# Binder variants against a DUF4406 domain-containing protein

The target is a DUF4406 domain-containing protein.

Target sequence: MKRVYISGPMTGLPDFNYPAFNAEAARLRALGYHVENPAENPEQPCWEDYMKVAIRQMLTCDTIAVLPGWGKSRGAWMEVSIAERVGMKFCEAASIMAPASKPLHVQYIGRLARQVSS

Starting minibinder: SAEAERQQAKMVVRLVKEIIADTKEDIAEVKRDNPPDSPDALAELAMLRGPLSGWKSVKKKLQEDLAQ

Modelled complex:
Amino acid sequence: MKRVYISGPMTGLPDFNYPAFNAEAARLRALGYHVENPAENPEQPCWEDYMKVAIRQMLTCDTIAVLPGWGKSRGAWMEVSIAERVGMKFCEAASIMAPASKPLHVQYIGRLARQVSS
Amino acid sequence: SAEAERQQAKMVVRLVKEIIADTKEDIAEVKRDNPPDSPDALAELAMLRGPLSGWKSVKKKLQEDLAQ
């Protein structure tokens, strides 16, 4: 079963953008994916502890699926940077429309590639 | 298990050290390859520098946990 980690911006958005995370998690689970959703993680004392839990959680997955605005999020960009180095598949979460039994479309991850809108 | 968690933490520290080193090299390359007031270079430097402090603080926290 494909295991998908949802990554995206939280800080500075309404409700920490949890509704967007939770909606994608529900949608992907309905398609048959195992989804690790950091918006469901327990509260932590500081940002570093949130990041530690998130990184451990992400490393159990084979795919990182990003929400809009991820490139401007410090936490999401760090998660994608680690995902690239450990060989995780990368895609926009919204692009996952097929059931989990089908291959995922894979996008290229470069350390500098996400700075342009092309 | 506690041992599996320690091994994963050690791997993350190693990856973070590599990312920090590569980020510093990327910063140096942008500076070498661009005029000092280039708007595109300044934006790229901000994107590279922003996460660097985050990488350092996460590394430090993981190393503290491993020292216990």

All structures and binding effects below are computed predictions rather than measurements.

## I19V

Binder I19, in helix 1, rests against target S81 and R85. With valine here, predicted affinity is essentially unchanged, and the starting design remains the incumbent. V19 keeps only the R85 contact, while binder L15 gains one with target V86 and binder E5 and Q8 lose some packing. These shifts may offset one another.

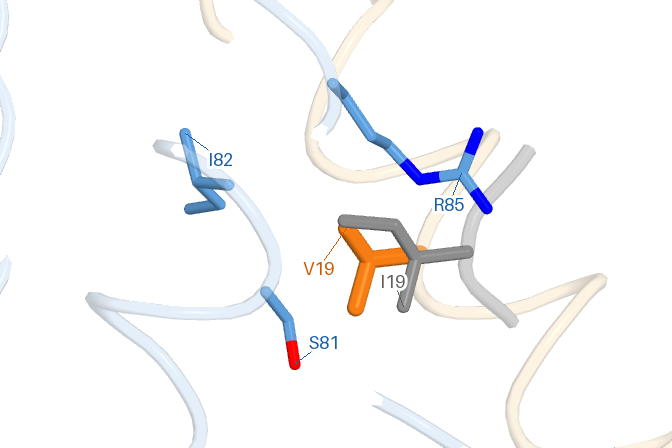
I19V beside target S81, I82 and R85, with the old side chain gray, the new one orange and target residues blue. Dashes in these pictures mark polar contacts in a single prediction; a bond that most other predictions lack is treated as absent in the text.

## D22W/M47W

Binder D22 in helix 1 forms a salt bridge with target R85, whereas M47 in helix 2 has no stable partner. Predicted affinity is much lower, and both edits are dropped. The variant cannot be placed reliably on the target, so its contacts are unknown. Either the missing charge or the added bulk could be responsible.

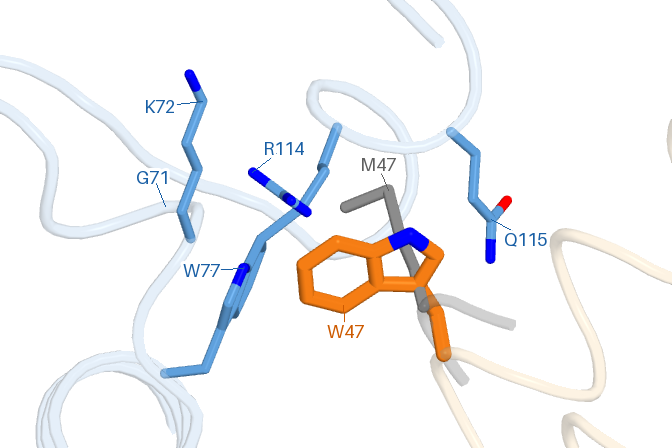
M47W with target G71, K72, W77, R114 and Q115.

## E44A

Binder E44, in helix 2, makes no consistent contact with the target. Alanine leaves predicted affinity about level and is not retained. A44 is equally unengaged, suggesting that the position matters little here, although binder S53 gains a hydrogen bond to target R74.

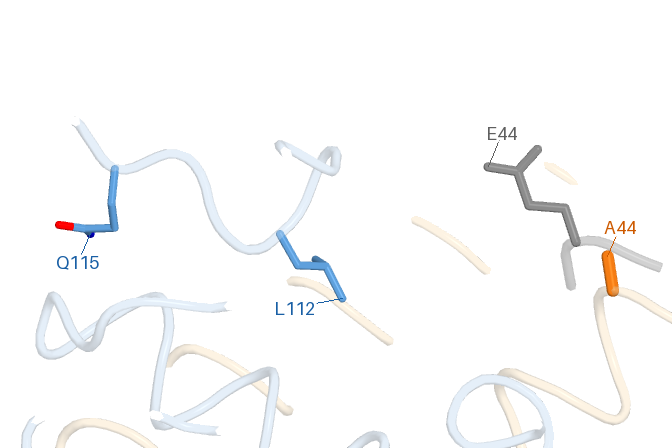
E44A with target L112 and Q115.

## V16L

Binder V16 lies in helix 1 without a steady target partner. Predicted affinity is higher with leucine, and this variant becomes the incumbent. L16 reaches target M78, while binder W55 loses contact with target S81 and I82. The longer side chain probably helps by spanning a gap to the nonpolar methionine.

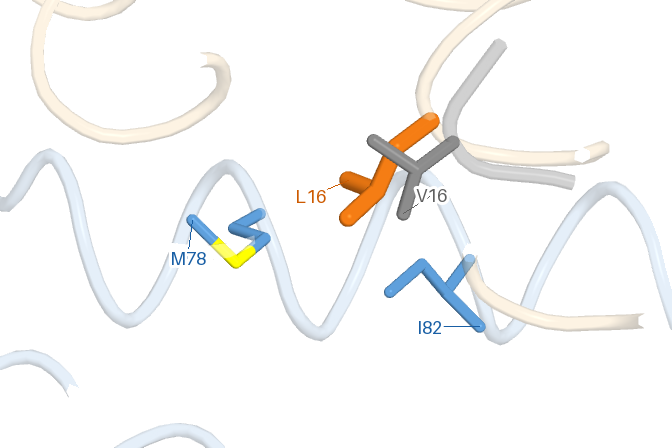
V16L near target M78 and I82.

## E18R/K61R

Binder E18 in helix 1 pairs with target R85; binder K61 in helix 2 lies against target E48 and K52 and forms a salt bridge with D49. The variant has lower predicted affinity and is set aside. R61 preserves the lysine's contacts, but R18 brings a positive charge close to target R85. Repulsion in place of attraction is the likelier cause, though neither edit is tested alone.

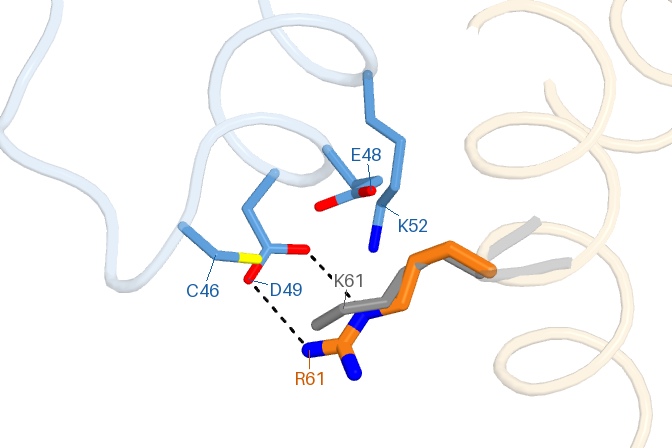
K61R among target C46, E48, D49 and K52.

## D65P

Near the end of helix 2, binder D65 forms a salt bridge with target K52. Proline gives much lower predicted affinity, so the aspartate stays. P65 has no lasting contact, and packing also disappears between binder L16 and target M78 and between binder K61 and target K52. Besides removing the charge, proline probably distorts the helix, since it cannot donate a backbone hydrogen bond.

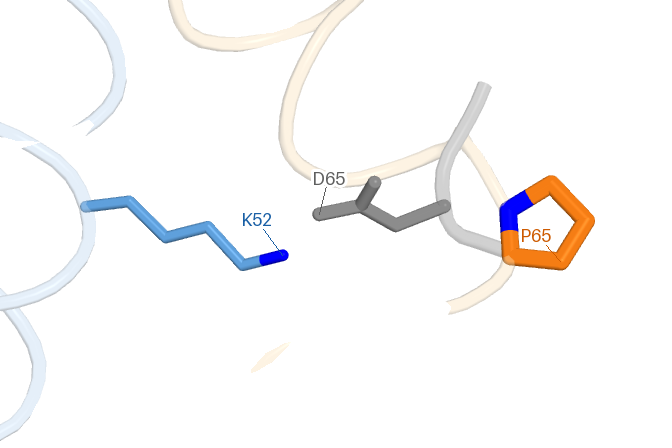
D65P with target K52.

## L15I/P51N

Binder L15 in helix 1 touches target R85, and binder P51 in helix 2 sits against target W77. Together the edits yield higher predicted affinity, and both enter the incumbent. I15 contacts target I82 as well as R85, N51 only grazes target R74 and W77, and binder L16 loses its contact with target M78. Broader packing by isoleucine or removal of a proline from the helix could explain the gain; their shares cannot be separated.

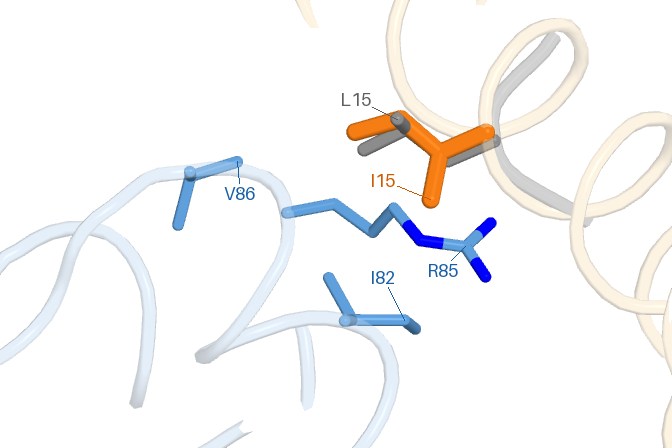
L15I beside target I82, R85 and V86.

## E5K/E44S

Neither binder E5 in helix 1 nor E44 in helix 2 steadily engages the target in the incumbent. Predicted affinity stays about the same, and neither edit is kept. K5 brushes target R56, S44 brushes target V116, and binder L16 regains target M78. Such marginal contacts at the edited positions presumably contribute little.

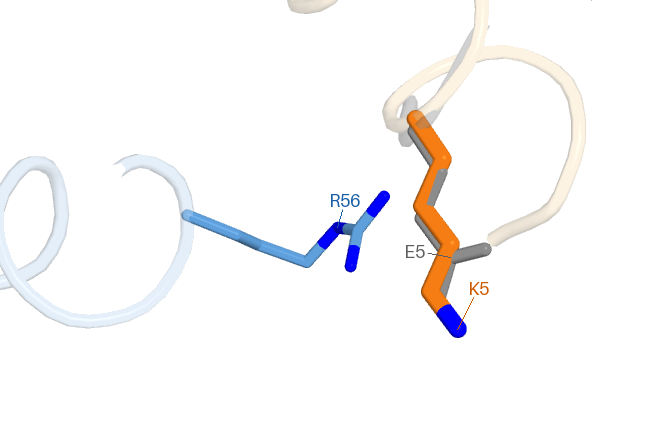
E5K with target R56.

## V58K/K61R

In helix 2, binder V58 nestles among target W47, E48, M51 and M78, while binder K61 contacts target E48, D49 and K52. Predicted affinity is far lower, and the incumbent stands. The binder docks differently: K58 hydrogen-bonds to the target backbone at L59 and C61 and touches V86, while R61 bonds to the backbone of target R85 and touches V86 and G87. The cost of burying lysine in a largely nonpolar patch probably drives the move, since R61 kept the original contacts in E18R/K61R.

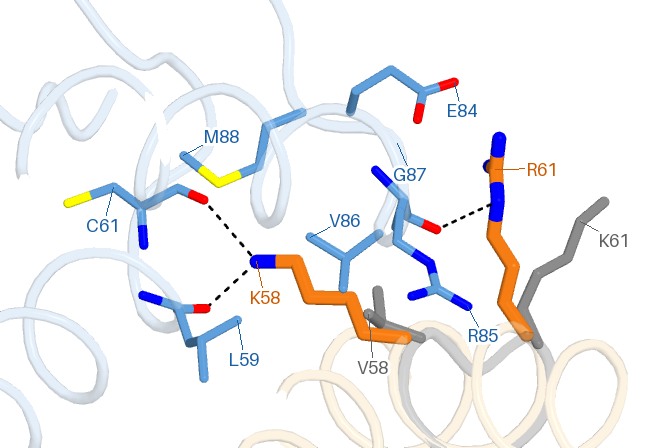
V58K/K61R, with the old binder laid onto the new pose, near target L59, C61, R85, V86 and G87.

## E5L

Binder E5, early in helix 1, lacks a regular partner in the incumbent. Leucine makes no appreciable difference to predicted affinity and is not carried forward. L5 leans on target R56 as binder Q8 loses that same contact, which may amount to an even exchange.

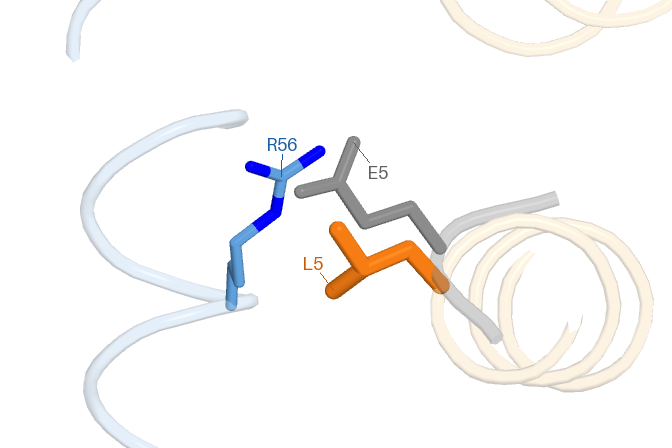
E5L beside target R56.

## I19L/K61S

Binder I19 now contacts target S81, I82 and R85, and binder K61 still lies against target E48 and K52 while pairing with D49. Predicted affinity is higher, making this variant the incumbent. L19 touches target S81 and R85, while S61 gives up the salt bridge but packs against target K52 and hydrogen-bonds to it. Elsewhere, binder M11 meets target V86, binder E29 pairs with target R114, and binder Q8 leaves target R56. Replacing a positive charge beside K52 with a hydroxyl may help, but neither edit can be credited alone.

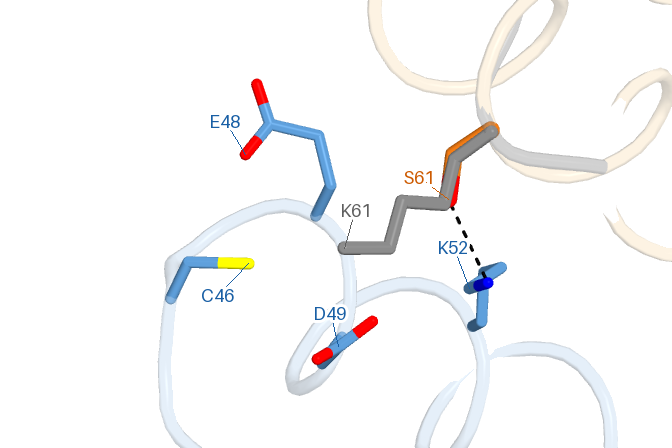
K61S among target C46, E48, D49 and K52.

## Q8W

Binder Q8, in helix 1, rests on target L59. With tryptophan, predicted affinity is lower, and the edit is discarded. W8 covers target I55, R56 and L59, yet binder M11 and E29 lose their respective contacts with target V86 and R114. The large ring may shift helix 1, adding local packing at a cost farther along.

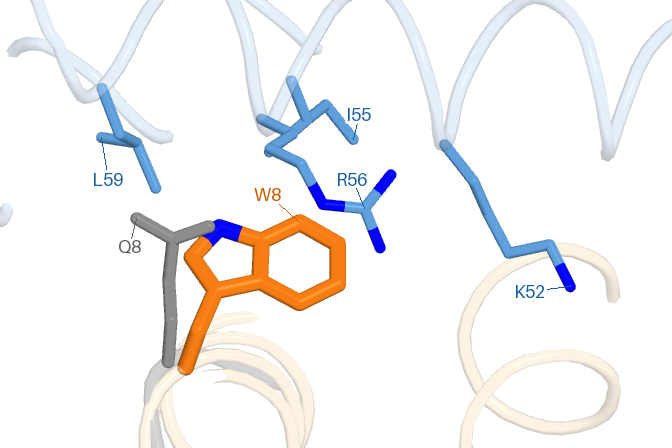
Q8W with target K52, I55, R56 and L59.

## L19Q

Binder L19 lies against target S81 and R85. Glutamine results in lower predicted affinity, so leucine remains. Q19 scarcely reaches either residue, and the salt bridge from binder E29 to target R114 disappears. A neutral amide probably offers neither good nonpolar packing nor a charge to complement the arginine.

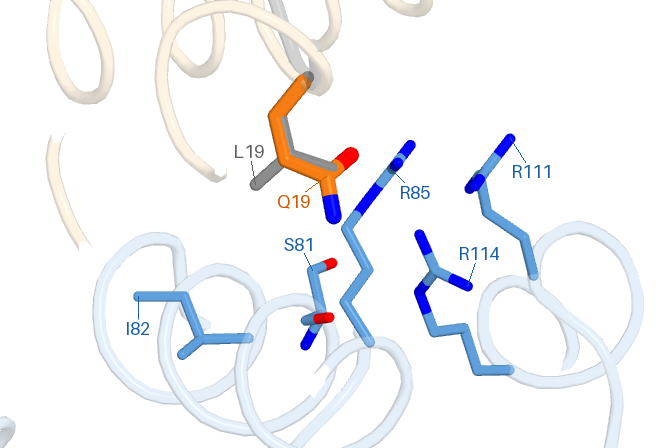
L19Q with target S81, I82, R85, R111 and R114.

## L62D

In helix 2, binder L62 packs alongside target K52. Predicted affinity is much lower for the aspartate variant, which is rejected. D62 still touches K52 but forms no salt bridge. Binder E29 loses target R114, while binder M11 and W55 gain target L59 and S81, respectively. These contacts do not explain so large a drop; lost hydrophobic surface or a less stable helix might.

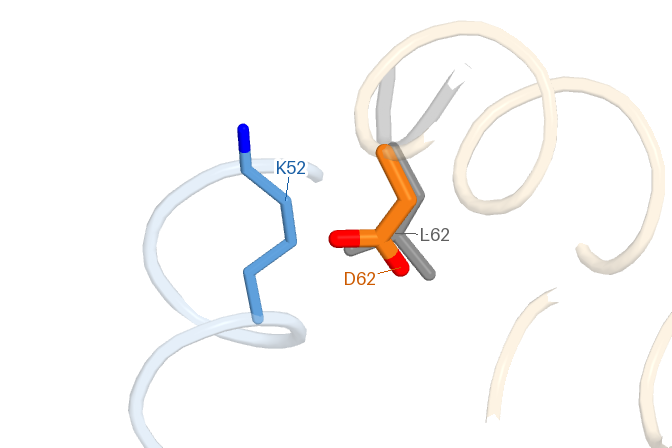
L62D beside target K52.

## E44T

Binder E44 now touches target R114. Threonine gives comparable predicted affinity, leaving the incumbent in place. T44 has no persistent contact, and binder E29 also loses its salt bridge to R114, suggesting that this target arginine is a minor anchor.

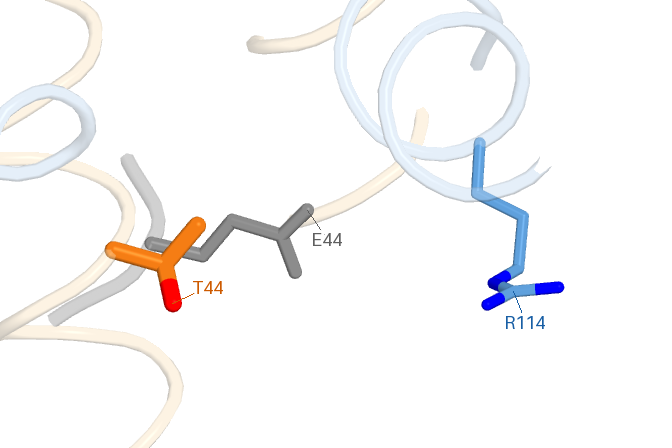
E44T with target R114.

## L48W

Binder L48, in helix 2, has no sustained target contact. Predicted affinity hardly moves with tryptophan, and leucine is kept. W48 does pack against target W77, but the added aromatic contact appears to bring no net benefit.

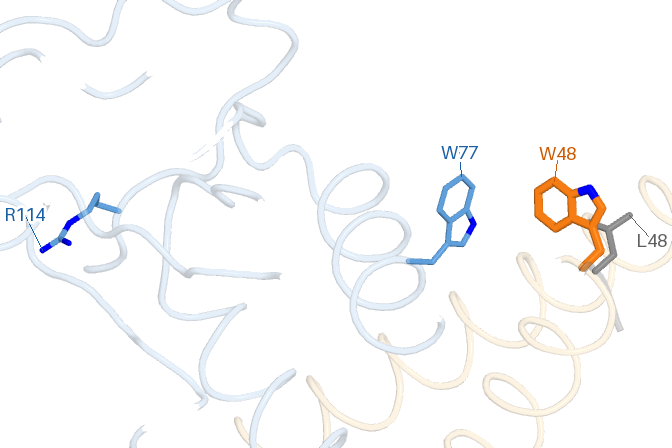
L48W near target W77 and R114.

## L16Q/L19E

In helix 1, binder L16 contacts target M78, and binder L19 contacts target S81 and R85. The variant roughly matches the incumbent in predicted affinity and is not adopted. Q16 only skims M78, while E19 packs against R85 and forms a salt bridge with it. Binder W55 trades target W77 for S81 and I82, and binder E29 loses target R114. The new charge pair, unavailable to glutamine in L19Q, may compensate for reduced nonpolar packing.

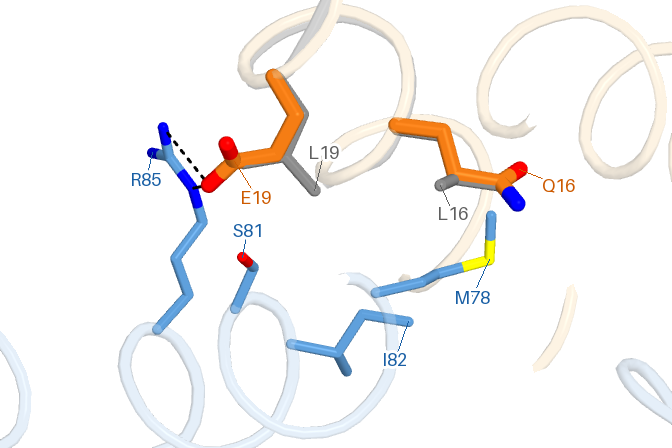
L16Q/L19E with target M78, S81, I82 and R85.

## W55H

Binder W55, in helix 2, lies against target W77 and M78. Histidine gives higher predicted affinity and joins the incumbent. H55 retains only M78, while binder M47 gains contact with target K72. The smaller ring may let helix 2 settle more comfortably, though the contacts alone do not establish this.

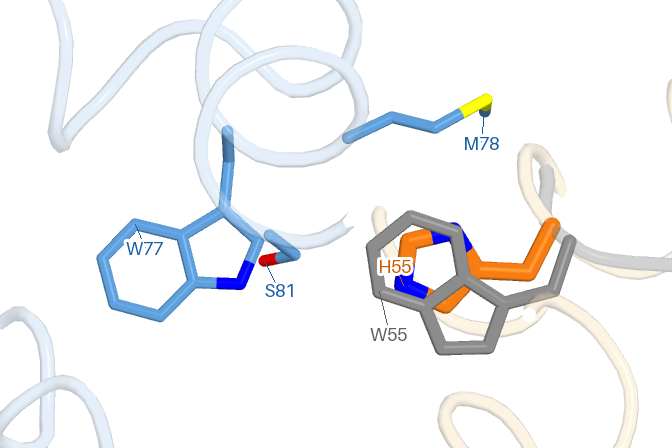
W55H beside target W77, M78 and S81.

## L15I/V16L/I19L/P51N/W55H/K61S

The best design overall combines these retained edits, and its predicted affinity is much higher than that of the starting design. Its interface is modelled with confidence.

Final sequence: SAEAERQQAKMVVRILKELIADTKEDIAEVKRDNPPDSPDALAELAMLRGNLSGHKSVKKSLQEDLAQ

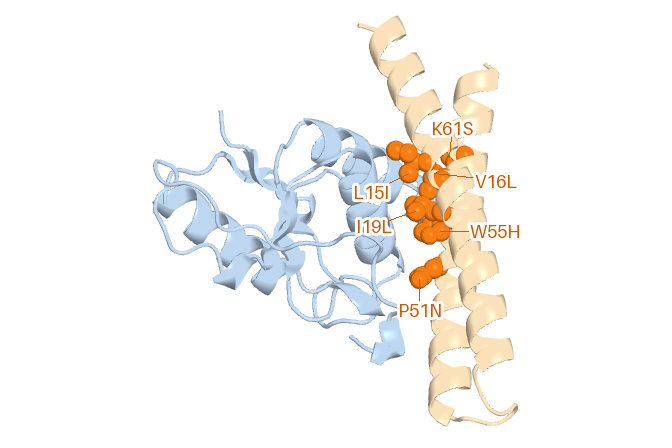
The whole final complex, with the target pale blue, the binder pale orange and side chains that differ from the start as orange spheres.

On binder helix 1, the predictions favor a face of medium-sized nonpolar side chains: M11 against target V86, V12 against I55, I15 against I82 and R85, L16 against M78, and L19 against S81. Beside this face, acidic binder E18 and D22 complement target R85. Glutamate at binder position 19 is also tolerated, at least alongside L16Q.

On helix 2, they favor nonpolar binder V58 against target W47, M51 and M78, with histidine rather than tryptophan at binder position 55. Binder N51 meets target W77 and Q115, and binder S57 hydrogen-bonds to target E48. Target K52 is held by the hydroxyl of binder S61, the hydrocarbon of L62 and the carboxylate of D65. Binder positions 5, 44 and 48 tolerate the edits tested without predicted gain.

The predictions disfavor proline at binder position 65, aspartate at 62, glutamine at 19 and tryptophan at 8. Paired edits also argue, less directly, against a positive charge at 18 or 58 and against tryptophans at 22 and 47 together. Overall, they favor intact helices, moderately sized packing residues and acidic partners for target R85 and K52 over added bulk.